Client: Which surface of the target, an ester cyclase, does this minibinder cover?

Target sequence: MSSDAIKAVVRRFNEEVIAKGDRASFDALIHPDFVNRSAPAGAPDGPESLWNTFEHVLRPALGELRVTIHDQVAEGDKVTTRKTVSGTHVGTLLGMEATWRAVAIDVIDIVRVVDGRYAEHWGLNTLAAVLAQLKN

Starting binder: GSAVNRLLALGQDFVIDAGNEAERQGYIENFRRGLNAVPDLTDADSEKVLYGLSFVMDSDTWARVKNLFDAQ

Predicted structure:
């Protein structure tokens, strides 16, 4: 696939799956052998673990959940994305009750795309720092 | 809150205050006490807690906390 085509796969995933929670889009865009390489050793790292993060950790906690993509760079079969996942803290987030404050989680991730589908993921994000700020 | 939310709330201490090994060990011990106070925690709920904690602690700390669940 071209660099533009794999960037479009990643943009579609961020909008339709992460922001909107569309399961059909997730099923179409996820490779059955998907692995999150940033999961801790011994933790779940497959497709359903990724879905559960968005659907069961983030979406119930963040009102008006959205993703803003700032940059994308593609080389070979990999796309690097710099983005912000944002919303209002309206529900319990990892044990922290709603504060009704604005939340902005900065993310840099790399996705390897195979046959138009997410196959591998590496990521760093500011979620821990955001939680620390919400506690104060 | 559910047992899952209570245990995840204990995990927030690792985000804010666990800057050295003595403090980290204290938070792991406090987490152990909280975990032992939930005798009927299901495997599914344990997985939810461990997964959620992965967002708030480094891999080495997470592995130490996971060992507490494995000892159950």
């Amino acid at each position: 696939m071209s660099s533009d085509a794999i960037k479009a796969v990643v943009r579609r995933f961020n909008e339709e799956v992460i922001a909107k929670g569309d399961r059909a889009s997730f099923d179409a865009l996820i490779h059955p052998d998907f692995v999150n390489r940033s999961a801790p050793a011994g933790a779940p790292d497959g497709p359903e673990s990724l879905w559960n993060t968005f659907e069961h950790v983030l979406r119930p906690a963040l009102g008006e959940l959205r993703v803003t993509i700032h940059d994308q760079v593609a080389e070979g079969d990999k796309v690097t994305t710099r983005k912000t996942v944002s919303g209002t803290h309206v529900g319990t987030l990892l044990g922290m009750e709603a504060t009704w404050r604005a939340v902005a989680i900065d993310v840099i991730d790399i996705v390897r795309v195979v046959d138009g589908r997410y196959a591998e993921h590496w990521g760093l994000n500011t979620l821990a720092a955001v939680l620390a700020q919400l506690k104060n | 809150g559910s047992a899952v939310n209570r245990l995840l709330a204990l995990g927030q201490d690792f985000v804010i205050d666990a800057g050295n090994e003595a403090e980290r060990q204290g938070y792991i011990e406090n987490f152990r006490r909280g975990l032992n106070a939930v005798p009927d925690l299901t495997d599914a709920d344990s997985e939810k807690v461990l997964y959620g904690l992965s967002f708030v602690m480094d891999s080495d700390t997470w592995a130490r906390v996971k060992n507490l669940f494995d000892a159950q």

Consultant: It covers the target's loops around P40 and L94, and helical stretches around T53 and from L127 to K135, using its own helices 1, 3 and 4. All the structures and binding outcomes here are computed, not measured. Each step is compared with the parent, the best design so far.

Client: How would you characterise the effect of D13A with S54V?

Consultant: Very unfavourable: predicted binding suffers greatly. In the parent, D13 on helix 1 forms a salt bridge with target K135, and S54 on helix 3 rests against target P40. Alanine removes the charge and valine adds a branched side chain, but the variant cannot be placed reliably, and neither substitution can be blamed alone.

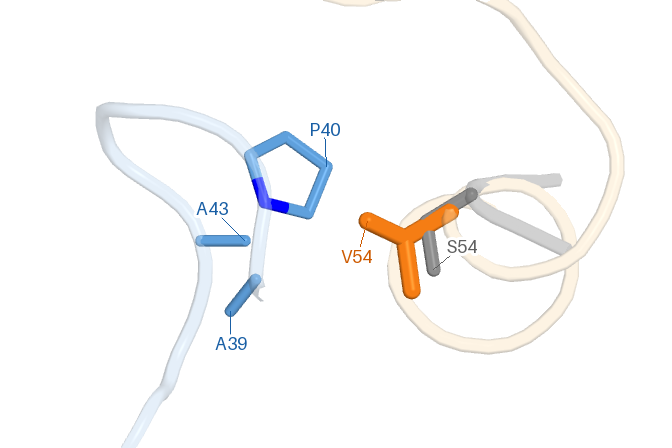
S54V overlaid on the parent's pose near target A39, P40 and A43, with the old side chain gray, the new one orange and target residues blue. Throughout, dashed lines are the polar contacts of just the one model drawn; the text goes by what most predictions agree on, which may be fewer bonds.

Client: Pick the word for binding with I16E and W62V: stronger or weaker?

Consultant: Weaker, by a wide predicted margin, with no dependable pose. Binder I16 on helix 1 has no steady contact, whereas W62 on helix 4 lies against target P40, G42 and A43. Losing that ring is a plausible cause, though this pair does not isolate it.

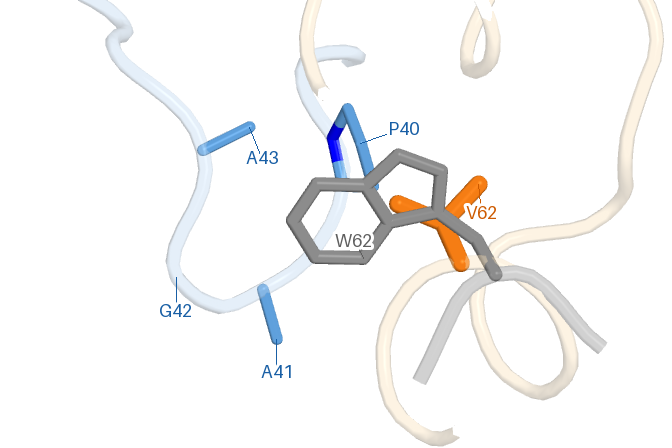
W62V beside target P40, A41, G42 and A43.

Client: Is F55W bad news for binding?

Consultant: Yes, the prediction is worse. Binder F55 on helix 3 touches target T53, L94 and L127, while tryptophan keeps only T53. The larger ring seems to fit this space less well.

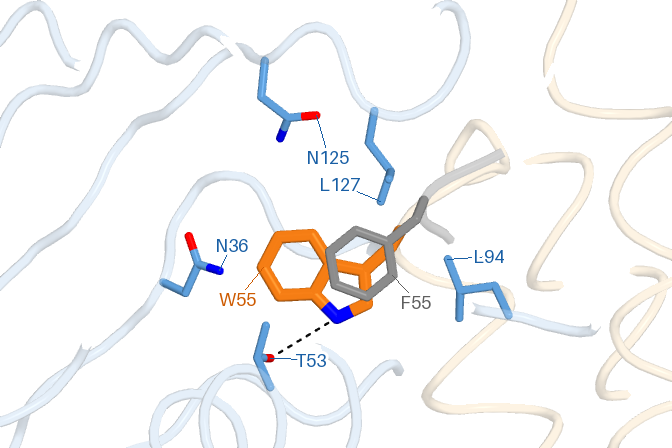
F55W among target N36, T53, L94, N125 and L127.

Client: Does V56R make this a weaker binder?

Consultant: Yes, it is predicted to be far weaker. Binder V56 on helix 3 only grazes target A128 and L131, yet the arginine variant has no convincing placement. A long, charged side chain probably sits badly against that nonpolar patch.

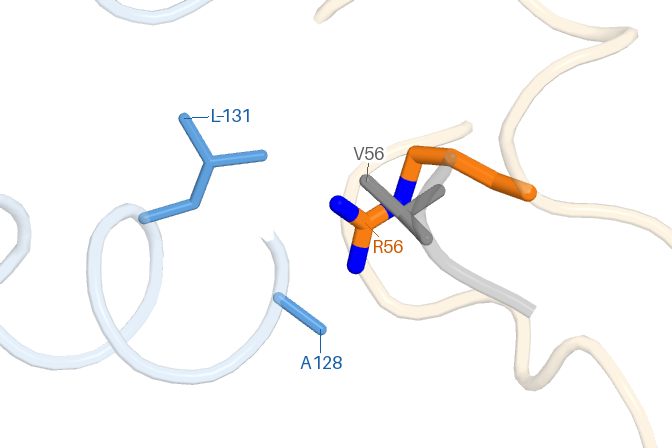
V56R near target A128 and L131.

Client: What is the effect of I16A?

Consultant: Neutral: modelled binding is about unaltered, so the parent stays. Neither side chain makes steady contact from binder position 16. Elsewhere, binder L8 gains target G95, and binder F55 trades target L127 for V57, with no evident net benefit.

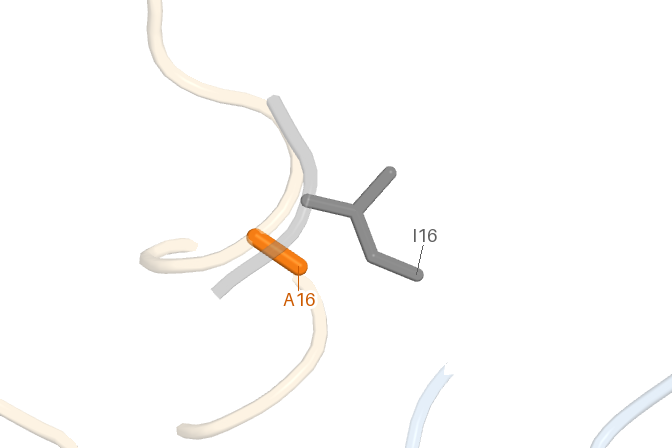
I16A with the parent overlaid on the new pose and no target residue close enough to draw.

Client: Stronger or weaker with W62V alone?

Consultant: Much weaker in the prediction, and without a reliable pose. Valine presumably cannot replace the broad face that tryptophan lays against target P40, G42 and A43. This substitution could by itself account for the earlier loss alongside I16E.

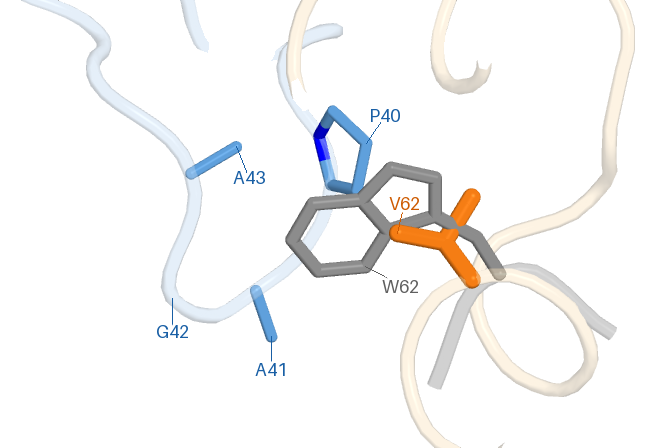
W62V at the target loop of P40, A41, G42 and A43.

Client: Are L8Y and K66Y together bad news?

Consultant: Yes, very bad news for predicted binding. Binder L8 on helix 1 meets target L94, while K66 on helix 4 has no consistent partner. Tyrosine may crowd the leucine contact, but the variant's placement is uncertain and the two effects cannot be separated.

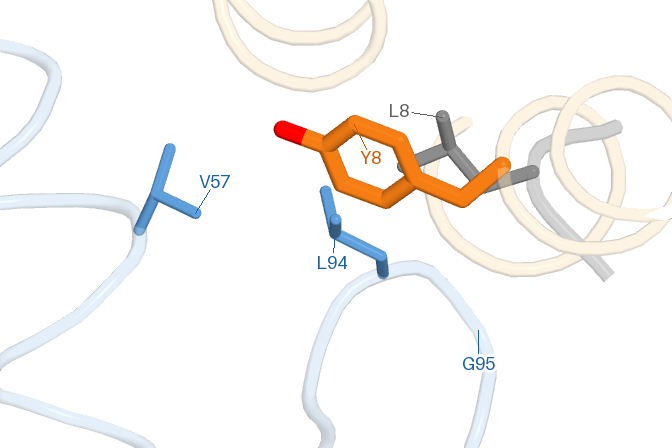
L8Y near target V57, L94 and G95.

Client: Does Q12E weaken binding?

Consultant: Yes, computed binding falls sharply, leaving no trustworthy pose. Binder Q12 on helix 1 hydrogen-bonds to the backbone of target L94 and touches M96. Glutamate has a similar shape but cannot donate a hydrogen bond, and it probably puts a charge in largely nonpolar surroundings.

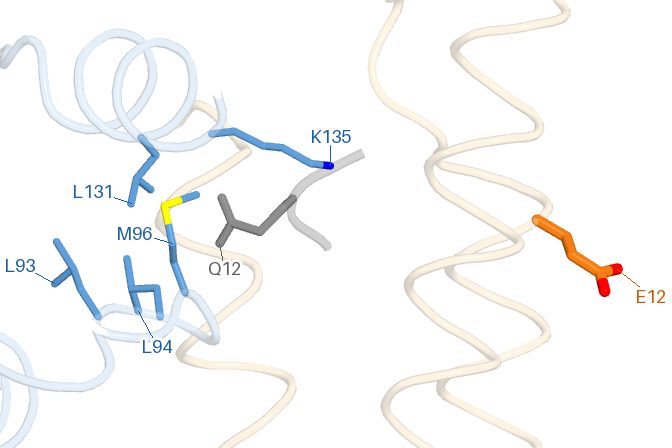
Q12E overlaid on the parent's pose near target L93, L94, M96, L131 and K135.

Client: How would you describe the effect of F55P?

Consultant: Strongly unfavourable for expected binding. Proline removes the ring that meets target T53, L94 and L127, and lacks the backbone hydrogen that a helix relies on. It may distort binder helix 3, though no reliable pose shows this.

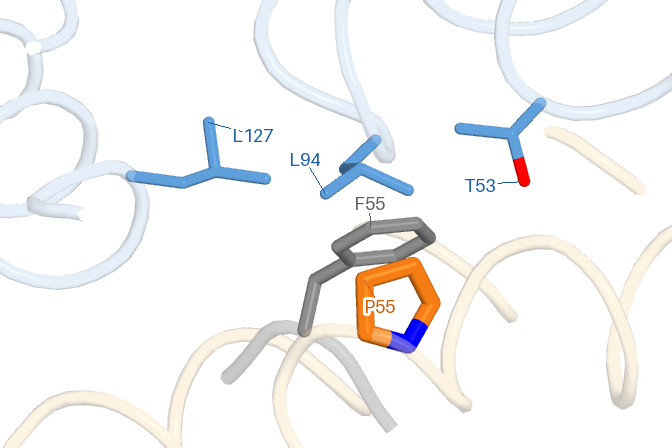
F55P beside target T53, L94 and L127.

Client: And F55L: stronger or weaker?

Consultant: Stronger, as predicted binding goes, so this becomes the parent. Leucine keeps target T53 and reaches V57, giving up L94 and L127. Those two are taken up by neighbours: binder Q12 now nestles against target L94, and binder V56 against target L127. A smaller, helix-friendly hydrophobic residue may let the surfaces settle together better.

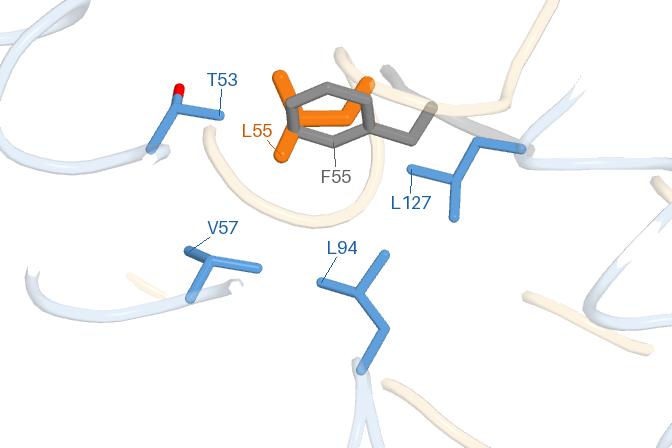
F55L among target T53, V57, L94 and L127.

Client: Is K66M bad news?

Consultant: No, the prediction is neither good nor bad, and the substitution is not kept. In this parent, K66 just brushes target G42, and methionine makes no lasting contact. The position appears peripheral.

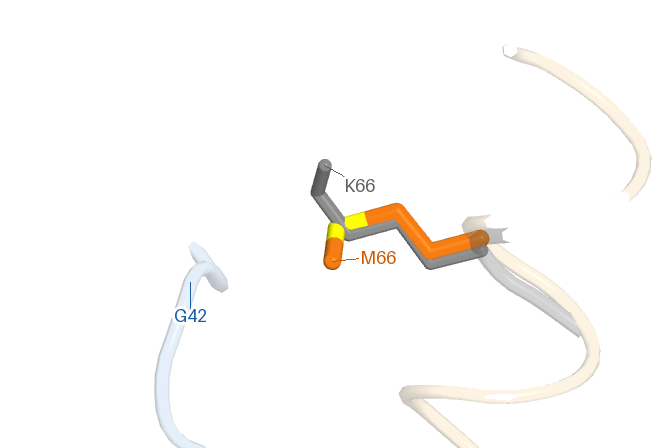
K66M near target G42.

Client: Do G52I and L55Y make a weaker binder?

Consultant: Yes, a far weaker one as modelled, with no settled pose. Binder G52 on helix 3 sits just within reach of target L94, and binder L55 meets target T53 and V57. Both substitutions add bulk on the same helix face, so crowding is plausible, but their shares are unknown.

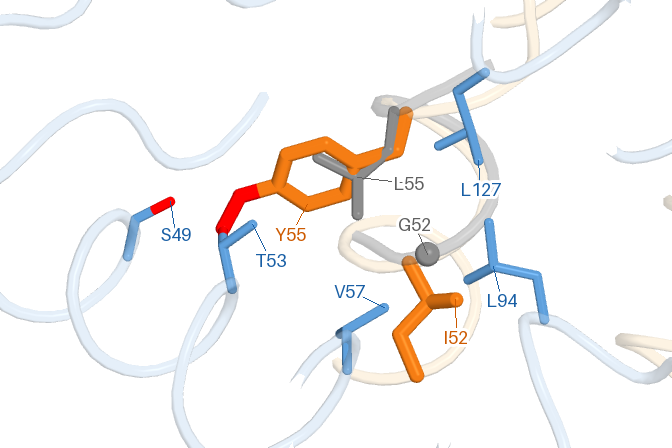
L55Y and G52I among target S49, T53, V57, L94 and L127.

Client: Characterise Q12L with W62T.

Consultant: Unfavourable: predicted binding suffers badly. Binder L12 keeps glutamine's packing against target L94 and L131 but loses the backbone hydrogen bond. Binder T62 holds target P40 while losing G42 and A43, and a new contact between binder I16 and target L131 does not compensate. Given W62V, I suspect the missing tryptophan, although Q12L may contribute.

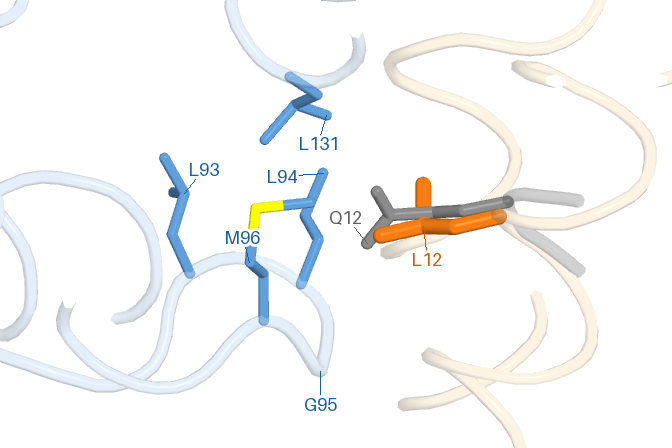
Q12L beside target L93, L94, G95, M96 and L131.

Client: Which word fits N5D, stronger or weaker?

Consultant: Stronger, according to the prediction, and N5D joins F55L in the parent. This helix 1 residue touches target G95 both before and after, so the contacts do not explain the gain.

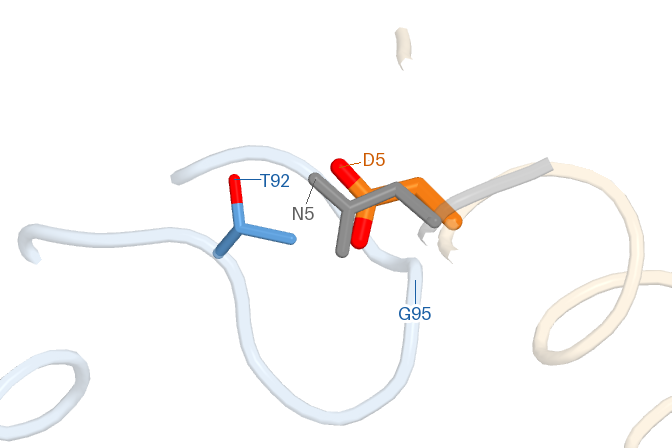
N5D near target T92 and G95.

Client: Is L8G bad news for the interface?

Consultant: Yes, expected binding drops steeply, and the binder's position becomes uncertain. Glycine removes the side chain that leans on target L94 and may also loosen binder helix 1.

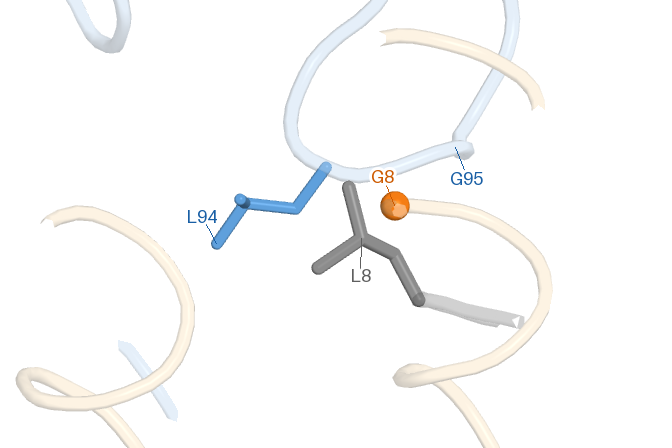
L8G beside target L94 and G95.

Client: Is the binder weaker with G52V?

Consultant: Yes, much weaker as computed. Valine presses against target L94, which glycine hardly reaches, and binder V56 also gains that contact. However, binder Q12 loses its packing against target L94 and L131. The added bulk seems to disturb the neighbouring fit, so a new contact need not be a gain.

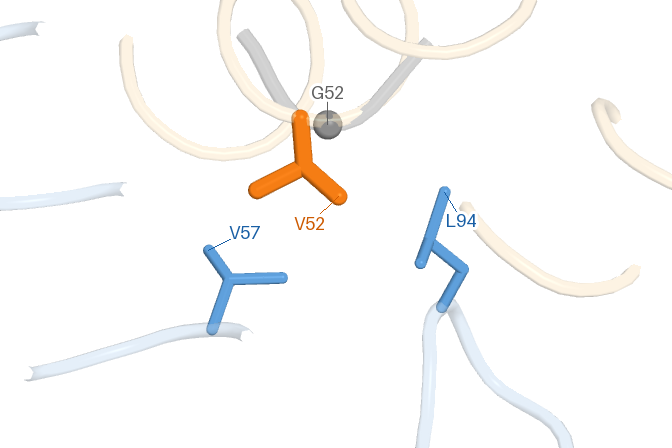
G52V near target V57 and L94.

Client: What effect do G1Y and S54Y have?

Consultant: A very unfavourable one on predicted binding, with no credible pose. Binder G1, at the start of the chain, skims target E97, and binder S54 lies against target P40. Tyrosine may be too large at position 54, but here, as with S54V, a second substitution clouds the cause.

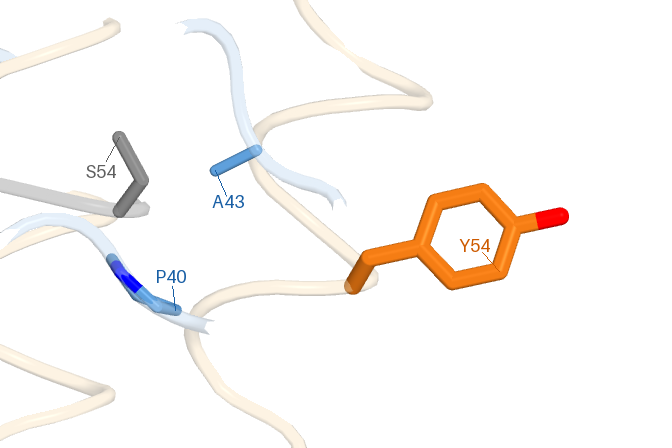
S54Y overlaid on the parent's pose near target P40 and A43.

Client: Stronger or weaker for V15Y?

Consultant: Neither; the predictions are about equal, and the parent stands. On binder helix 1, tyrosine makes fuller contact with target A128 than valine does. There seems to be room for a ring, but little reward.

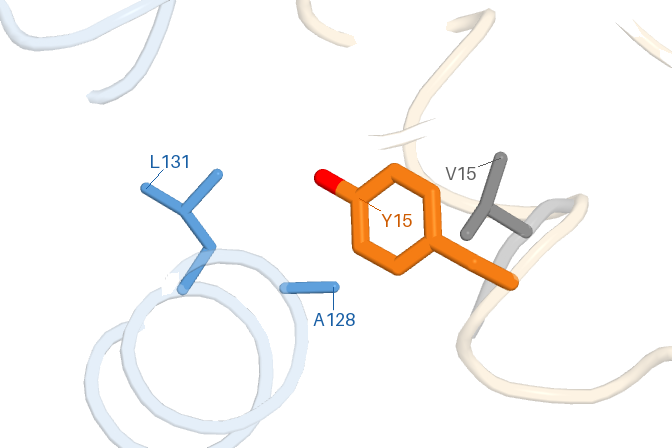
V15Y beside target A128 and L131.

Client: Is Q12V with Y51F bad news?

Consultant: No, it is very good news: predicted binding improves greatly, and both are kept. Binder V12 retains target L131 but gives up the packing and hydrogen bond with L94. On binder helix 3, F51 loses tyrosine's hydrogen bonds to target T53 and the S49 backbone, still rests on P44 and S49, and adds packing against N52 and T53. Binder S59 also gains a hydrogen bond to the backbone of target A41. Nonpolar packing may serve better here than polar groups that must shed water, but neither substitution can take the credit alone.

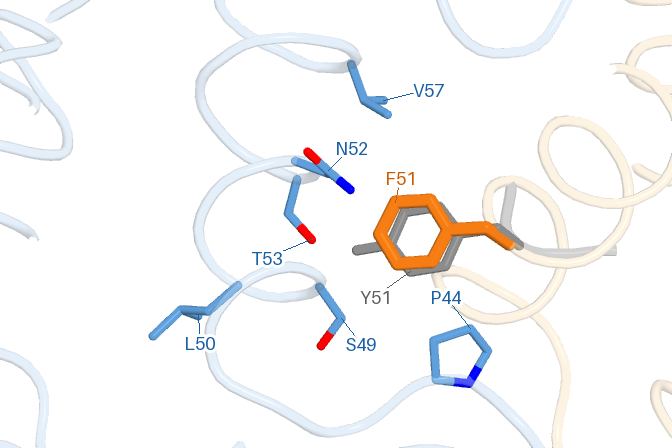
Y51F among target P44, S49, L50, N52, T53 and V57.

Client: Which design is best overall?

Consultant: The one carrying N5D, Q12V, Y51F and F55L. It is predicted to bind far better than the start, with a confidently modelled interface.

Its sequence is: GSAVDRLLALGVDFVIDAGNEAERQGYIENFRRGLNAVPDLTDADSEKVLFGLSLVMDSDTWARVKNLFDAQ

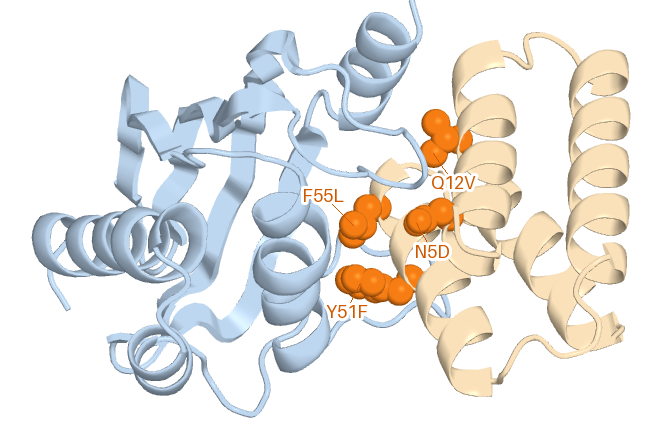
The whole final complex, with the target pale blue, the binder pale orange and the side chains that differ from the start as orange spheres.

Client: What does this target want from a binder?

Consultant: The predictions favour closely fitted nonpolar packing with a few polar links. On binder helix 1, that means L8 against target L94, A9 against G95, V12 against L131, and I16 against L131 and A132. The binder's acidic D13 and D17 pair with target K135, and aspartate is preferred to asparagine at position 5.

On binder helix 3, they favour glycine at 52, leucine at 55 against target T53 and V57, and valine at 56 against target L127. Binder F51 is supported in combination with V12. The target's P40 loop takes the broad ring of binder W62, alongside the small S54 and S59.

Within the binder, the predictions argue against stripping down L8 or W62, adding bulk at 52, placing tryptophan or proline at 55, and introducing glutamate at 12 or arginine at 56. Positions 15, 16 and 66 tolerate the single substitutions discussed, without predicted gain.